# Minibinder variants against a GRF-type domain-containing protein

The target is a GRF-type domain-containing protein from Brassiceae.

Target sequence: MSGNWRQNWRRQRIERGFPSACKKCGAAAEIFTSKTAKNPGRLFHGCPNGSEEDKNHLFKWTDESAVEEIDDMKILYDEKIGHLELQSQRCEDGVRSFEKKIEDLGDALAGFEKEMKEMKELVHGYEKNVKSLKKMVVCGVGMMIVYYYFAM

Starting binder sequence: SPDEARFERAVSLLSRQLRNIARGEPDDGNPQPDPDGPYPDIELIKALHRWAQEDLAAIRRAQ

The predicted pose of the binder on its target:
Amino acid sequence: MSGNWRQNWRRQRIERGFPSACKKCGAAAEIFTSKTAKNPGRLFHGCPNGSEEDKNHLFKWTDESAVEEIDDMKILYDEKIGHLELQSQRCEDGVRSFEKKIEDLGDALAGFEKEMKEMKELVHGYEKNVKSLKKMVVCGVGMMIVYYYFAM
Amino acid sequence: SPDEARFERAVSLLSRQLRNIARGEPDDGNPQPDPDGPYPDIELIKALHRWAQEDLAAIRRAQ
Repeated sequence: MSGNWRQNWRRQRIERGFPSACKKCGAAAEIFTSKTAKNPGRLFHGCPNGSEEDKNHLFKWTDESAVEEIDDMKILYDEKIGHLELQSQRCEDGVRSFEKKIEDLGDALAGFEKEMKEMKELVHGYEKNVKSLKKMVVCGVGMMIVYYYFAM
Repeated sequence: SPDEARFERAVSLLSRQLRNIARGEPDDGNPQPDPDGPYPDIELIKALHRWAQEDLAAIRRAQ
């Protein structure tokens, strides 16, 4: 392979891609097959009005046009894929952010539940203390009533 | 899509040229002389053709 294959193709001053018409005469471009020993079977865009005596008409190899189209399409395709990959990353980042917020909320709710449980246990403890105190008061009053009864 | 059609046209013409070369029989209908110029590296053209066909197939699968 020559190292300058694409550069050699660019030396011709013909618009990129598939030509539609001959710039000299306006005729629609047609595709012909080279029969020369140098380029046998090679397809080219040509002008039906061209001849050996009038060589200023359209001439461009179709493989040159095809390579240009494929190159242009790959550049556009790569840019589109890159854009889609960036969008996907932004979506992933958003999901992670929401997941973290949900986790933080869960942690907060667990903390609140713990505080409520501790408060419930504290209140239960106070209820037991009040019951115990009520029992001591009843017993104390009962003993005072018994002492009054025997003193008399 | 318009982009898919442009790609298909390019692939189709490369296929036609490669068939001409493989057969040793060019298509008829060359009414004007072609200029001298370097014949392209056929192995490179074959590689690009396979590459383009693979990309086209991938595009169709994504749809």

All structures and binding outcomes here are computed predictions, not laboratory measurements.

## The first helix and the long loop

Step 1 makes L13D/D36E, and the predicted change in binding is a large decrease. In the starting binder, L13 on the first helix rests against target F18 and I31, while D36 in the loop meets target K38. The variant cannot be placed reliably on the target. A charge facing two hydrophobic side chains is a plausible cause, though D36E may contribute. The start remains the working design.

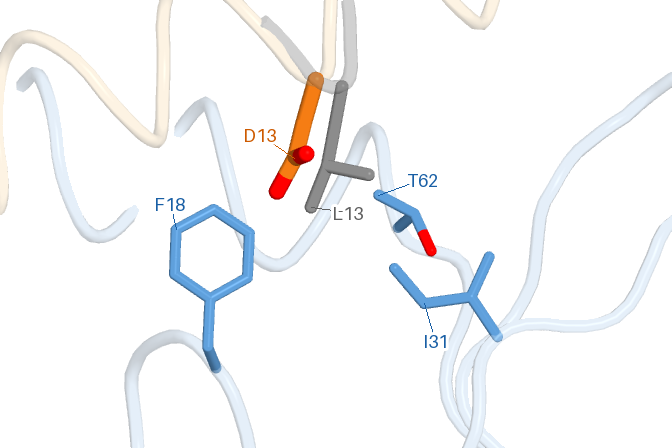
L13D beside target F18, I31 and T62, with the old side chain gray, the new one orange and target residues blue. Throughout, dashed lines are the polar contacts of just the one model drawn; the text counts only contacts that most of the models share.

Step 2, D34W/Y39E, gives a stronger predicted binder and becomes the working design. Binder D34 hydrogen-bonds to target S34 and touches F59 and W61, whereas the broad W34 ring lies along the target's G50, S51 and E52 loop. Binder Y39 sits against target N39, P40 and R42, but E39 only grazes that area. The pose shifts, and binder G29 and N30 gain hydrogen bonds to the target strand carrying I31 and T33. This pairing may explain the gain, which cannot be assigned to either substitution alone.

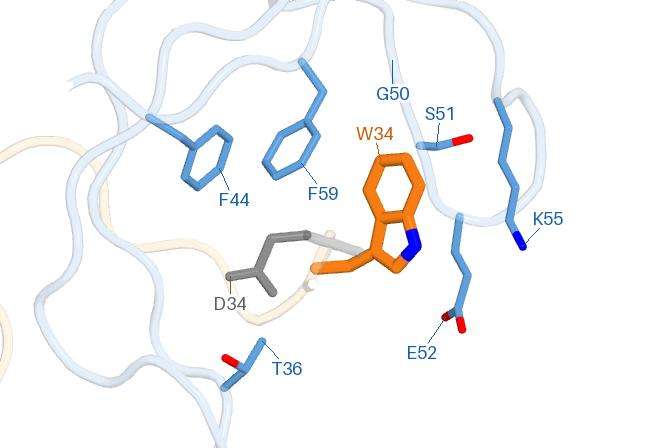
D34W with target F44, G50, S51, E52 and F59.

In step 3, E4S/D36H/A52S, affinity is expected to sink below that of the working design. Binder D36 now hydrogen-bonds to target T36 and N39, and histidine trades those bonds for contact with F59. On the binder's second helix, polar S52 nearly loses alanine's contact with target I70, while position 4 stays peripheral. Either loss could matter.

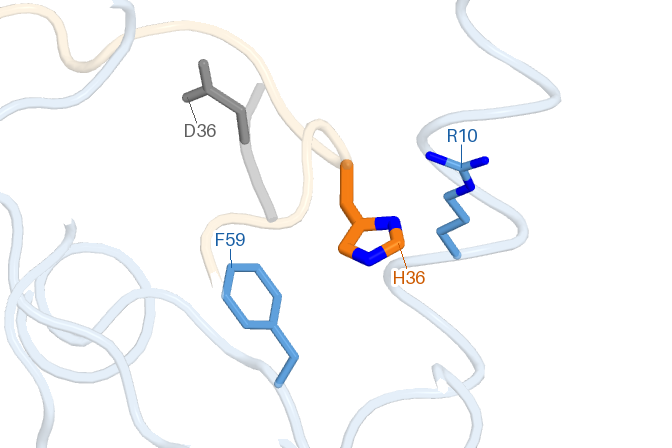
D36H near target R10 and F59, with the old binder laid onto the new pose.

Think of step 4, P31A/W34Y/D36E, as a large downgrade to predicted binding. Binder A31 keeps little of proline's contact with target K35, and Y34 lies on target F59 instead of the G50–E52 loop. Binder E36 keeps its charge but finds no lasting partner, suggesting that aspartate's shorter reach suits the hydrogen bonds there. The three effects cannot be separated.

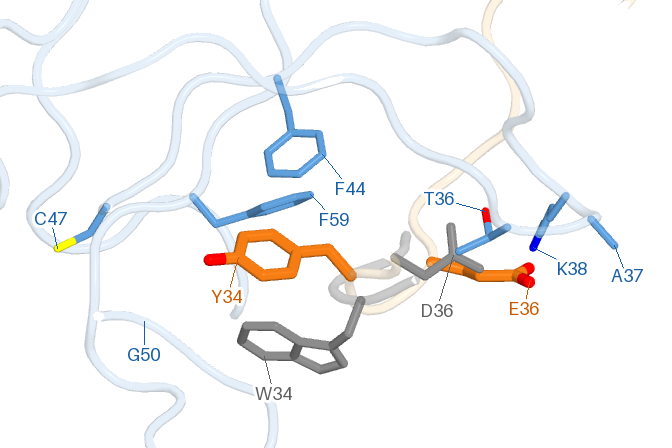
W34Y/D36E with target T36, K38, F44, G50 and F59.

The sequence containing E4Q/E39D, step 5, is modelled to bind far more loosely. Binder position 4 still only brushes target M73, and D39 settles against target K38. These local changes hardly explain the drop, but binder D27, G29 and N30 each lose a hydrogen bond to the target strand, so the loop may be seated less well.

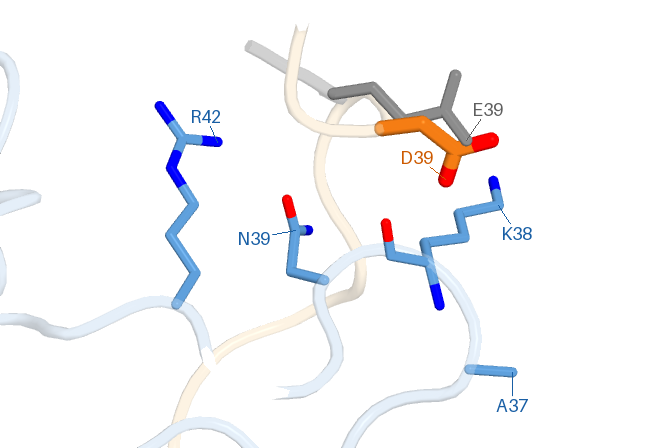
E39D with target A37, K38, N39 and R42.

For step 6, D36L/A52Q, the computed result is a steep decrease in binding. No dependable pose emerges. Leucine cannot make the side-chain hydrogen bonds that binder D36 offers target T36 and N39, and glutamine puts a longer, polar group where alanine meets target I70. Either could be responsible.

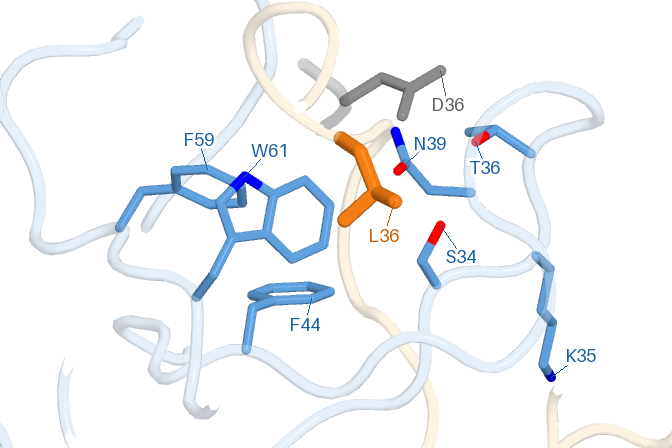
D36L with target S34, K35, T36, N39 and F59.

The Q32I variant of step 7 is a weaker predicted binder than the working design. Like glutamine, binder I32 lies on target F32 and F44 and pairs its backbone with T33 and K35. Its own contacts therefore do not explain the result, although nearby binder G29 and N30 each lose a hydrogen bond to the strand.

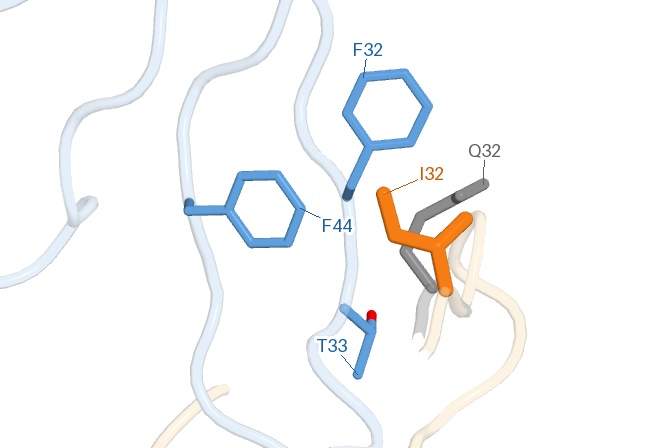
Q32I with target F32, T33 and F44.

## The hydrophobic face around target F18

Step 8, A10I, counts as an upgrade to predicted binding and is carried forward. Binder A10 touches target F18, A66 and I70; isoleucine keeps F18 and I70 and probably fills the hydrophobic space between them more fully. Elsewhere, binder D3 and R16 gain hydrogen bonds to target Y77 and T33, respectively, while the second helix loses some contact. As the only substitution, A10I earns the credit.

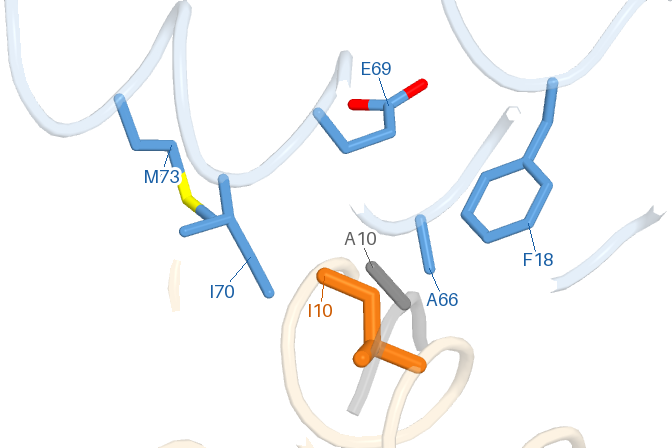
A10I with target F18, A66, E69, I70 and M73.

With R9V/L14K in step 9, predicted affinity falls far below that of the working design. Binder R9 normally leans on target F18 and L14 on target D63, but the variant has no trustworthy placement. Lysine might seem a natural partner for D63, yet it could be costly to bury. Valine is shorter than arginine and less suited to a helix, so both are suspects.

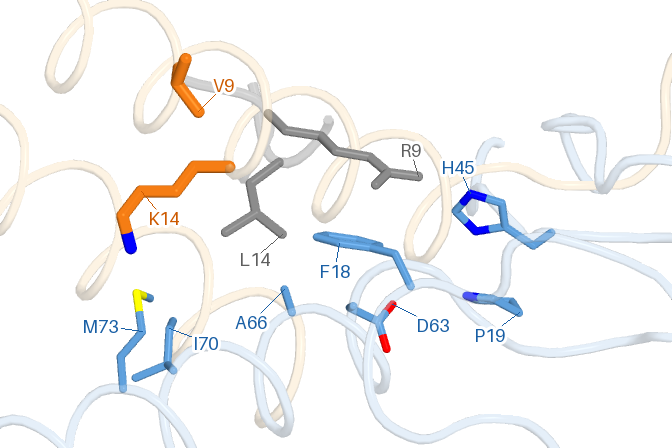
R9V/L14K near target F18, D63 and A66, with the variant laid onto the earlier design's pose.

Step 10 introduces L13M/W34S, and this sequence is expected to bind more loosely. Binder M13 retains leucine's partners, target F18 and I31. The small binder S34 hydrogen-bonds to target S34 and touches F44 and F59, but gives up the G50–E52 loop. The new bond may not repay the loss of tryptophan's surface, though methionine could share the blame.

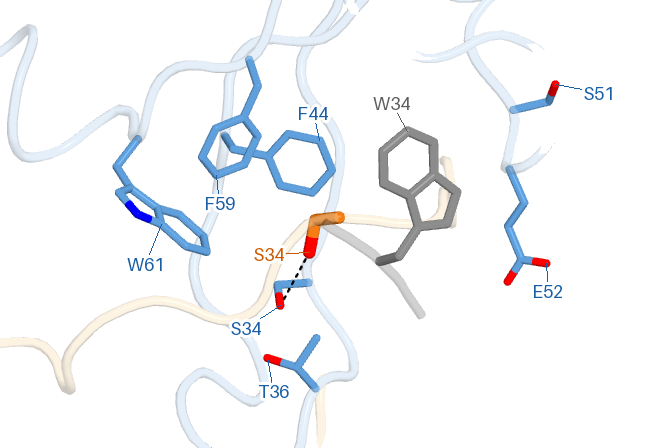
W34S with target S34, F44, S51, E52 and F59.

## The target's helix and strand edge

For R6L/F7L/E39Q, step 11, the predicted change in binding is an increase, and all three enter the working design. Binder L6 gives up arginine's salt bridge to target E69 but nestles against F18, E69 and M73, while L7 keeps phenylalanine's contact with M73. Binder Q39 adds a hydrogen bond to the backbone of target K38, and binder W51 gains contact with target M73, K74 and Y77. Wider nonpolar contact and the new bond may together outweigh the salt bridge.

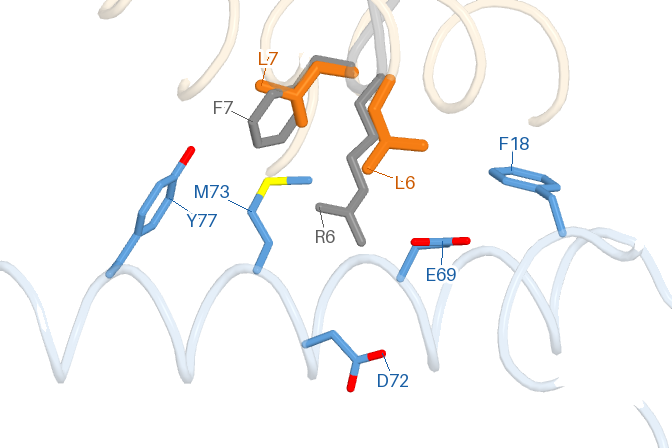
R6L/F7L with target F18, E69, M73 and Y77.

The Q32V variant in step 12 is about equal to the working design in predicted binding, so Q32 stays. Valine preserves both the contact with target F32 and F44 and the backbone bonds to T33 and K35. Backbone pairing may explain the tolerance, although the earlier isoleucine result shows that the side chain can still matter.

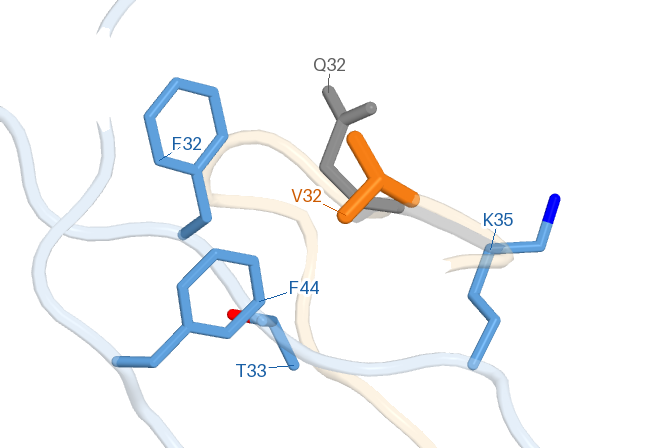
Q32V with target F32, T33, K35 and F44.

In step 13, I10F/P26Q, modelled affinity drops far below that of the working design. Binder F10 adds target A66 and E69 to isoleucine's partners, while Q26 loses most of proline's contact with target T33 and K35. Binder N30 also loses hydrogen bonds to the strand. The ring may be too bulky, or the loop may need proline's rigidity; extra contacts alone do not ensure a better fit.

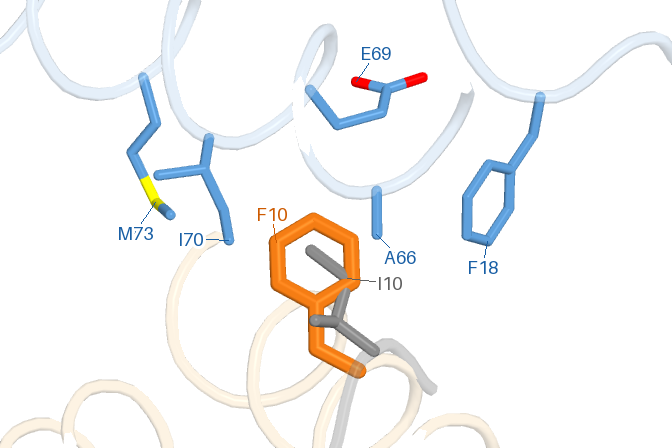
I10F with target F18, A66, E69, I70 and M73.

## The binder's loop and flanking helices

Think of step 14, W34Y/P40E/L44Y, as a downgrade to computed binding. Binder Y34 touches target F44, G50 and F59 but lets go of S51 and E52. Binder E40 turns proline's contact with target R42 into a salt bridge, while approaching the like-charged target D63. Binder Y44 reaches target V67, where leucine has no steady partner. Repulsion and lost loop contacts may outweigh these additions.

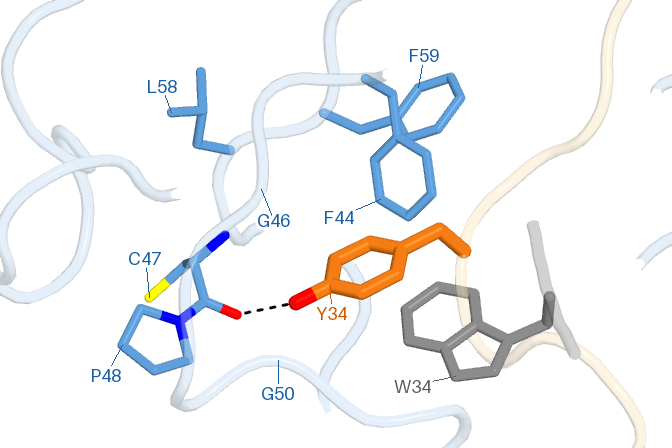
W34Y near target F44, G50 and F59, with the old binder laid onto the new pose.

The step 15 sequence, containing L7E/R9M/D27A, is predicted to bind much more loosely. Its position on the target is uncertain, leaving only the old contacts as a guide. Glutamate puts a charge where binder L7 meets target M73, methionine replaces the arginine lying on target F18, and alanine removes the carboxylate of binder D27, a hydrogen-bond partner of target T33. Any of these could contribute.

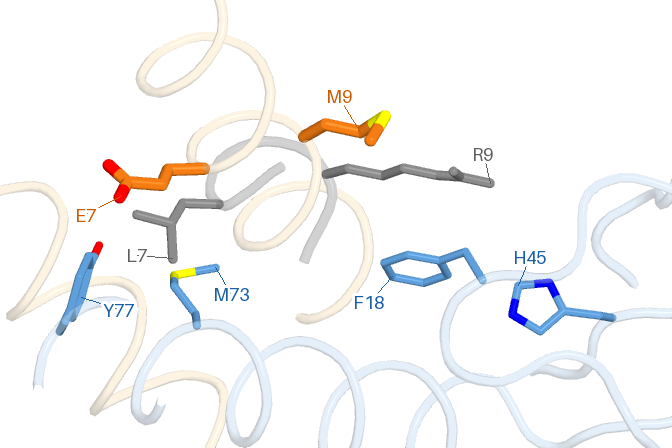
L7E/R9M near target F18, H45, M73 and Y77, with the variant laid onto the earlier design's pose.

Step 16, L13I, brings essentially no change in predicted binding, and L13 is retained. Isoleucine keeps target F18 and I31 and also reaches T62, suggesting that this site accepts either branched hydrophobic shape.

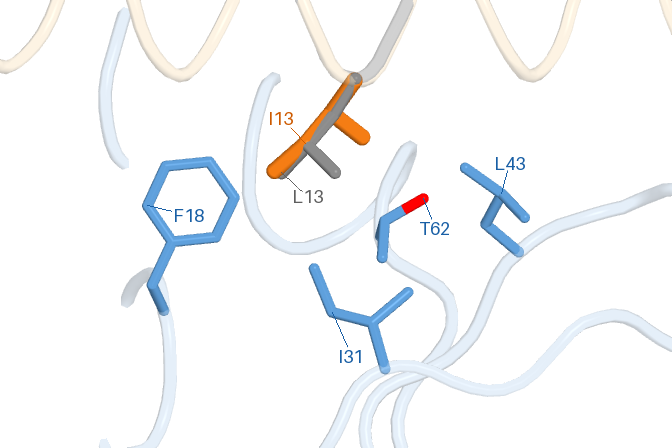
L13I with target F18, I31, L43 and T62.

## The whole interface

The best design is the one from step 11, which differs from the start by R6L/F7L/A10I/D34W/Y39Q. Its predicted binding is far better than the start's, and its interface is modelled with confidence.

Final binder sequence: SPDEALLERIVSLLSRQLRNIARGEPDDGNPQPWPDGPQPDIELIKALHRWAQEDLAAIRRAQ

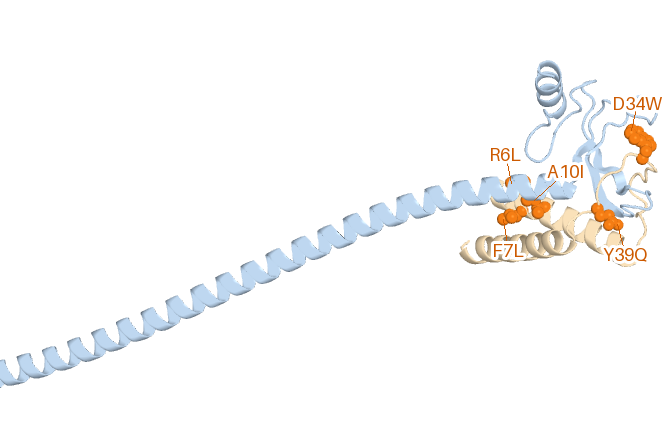
The final complex, with the target pale blue, the binder pale orange and side chains that differ from the start as orange spheres.

The predictions favor a first helix that presents aliphatic side chains to target F18, I31, I70 and M73. Isoleucine at binder position 10 has the clearest support, leucine or isoleucine serves at 13, and leucines at 6 and 7 are supported only as a group with Q39. Binder Q17 adds hydrogen bonds to target L43, T62 and D63, while binder W51 covers the target helix.

In the binder's loop, they favor backbone pairing from G29, N30 and Q32 around target T33, with glutamine or valine at 32. They also favor a broad tryptophan at 34 against target G50–E52 and a short, hydrogen-bonding aspartate at 36, although neither position is varied alone.

The predictions argue against isoleucine at binder position 32 and against loosening the strand pairing. With the caution that the evidence comes from combined substitutions, they also disfavor charges at 7, 13 and 14, an aromatic ring at 10, and replacing binder R9, P26 or D27.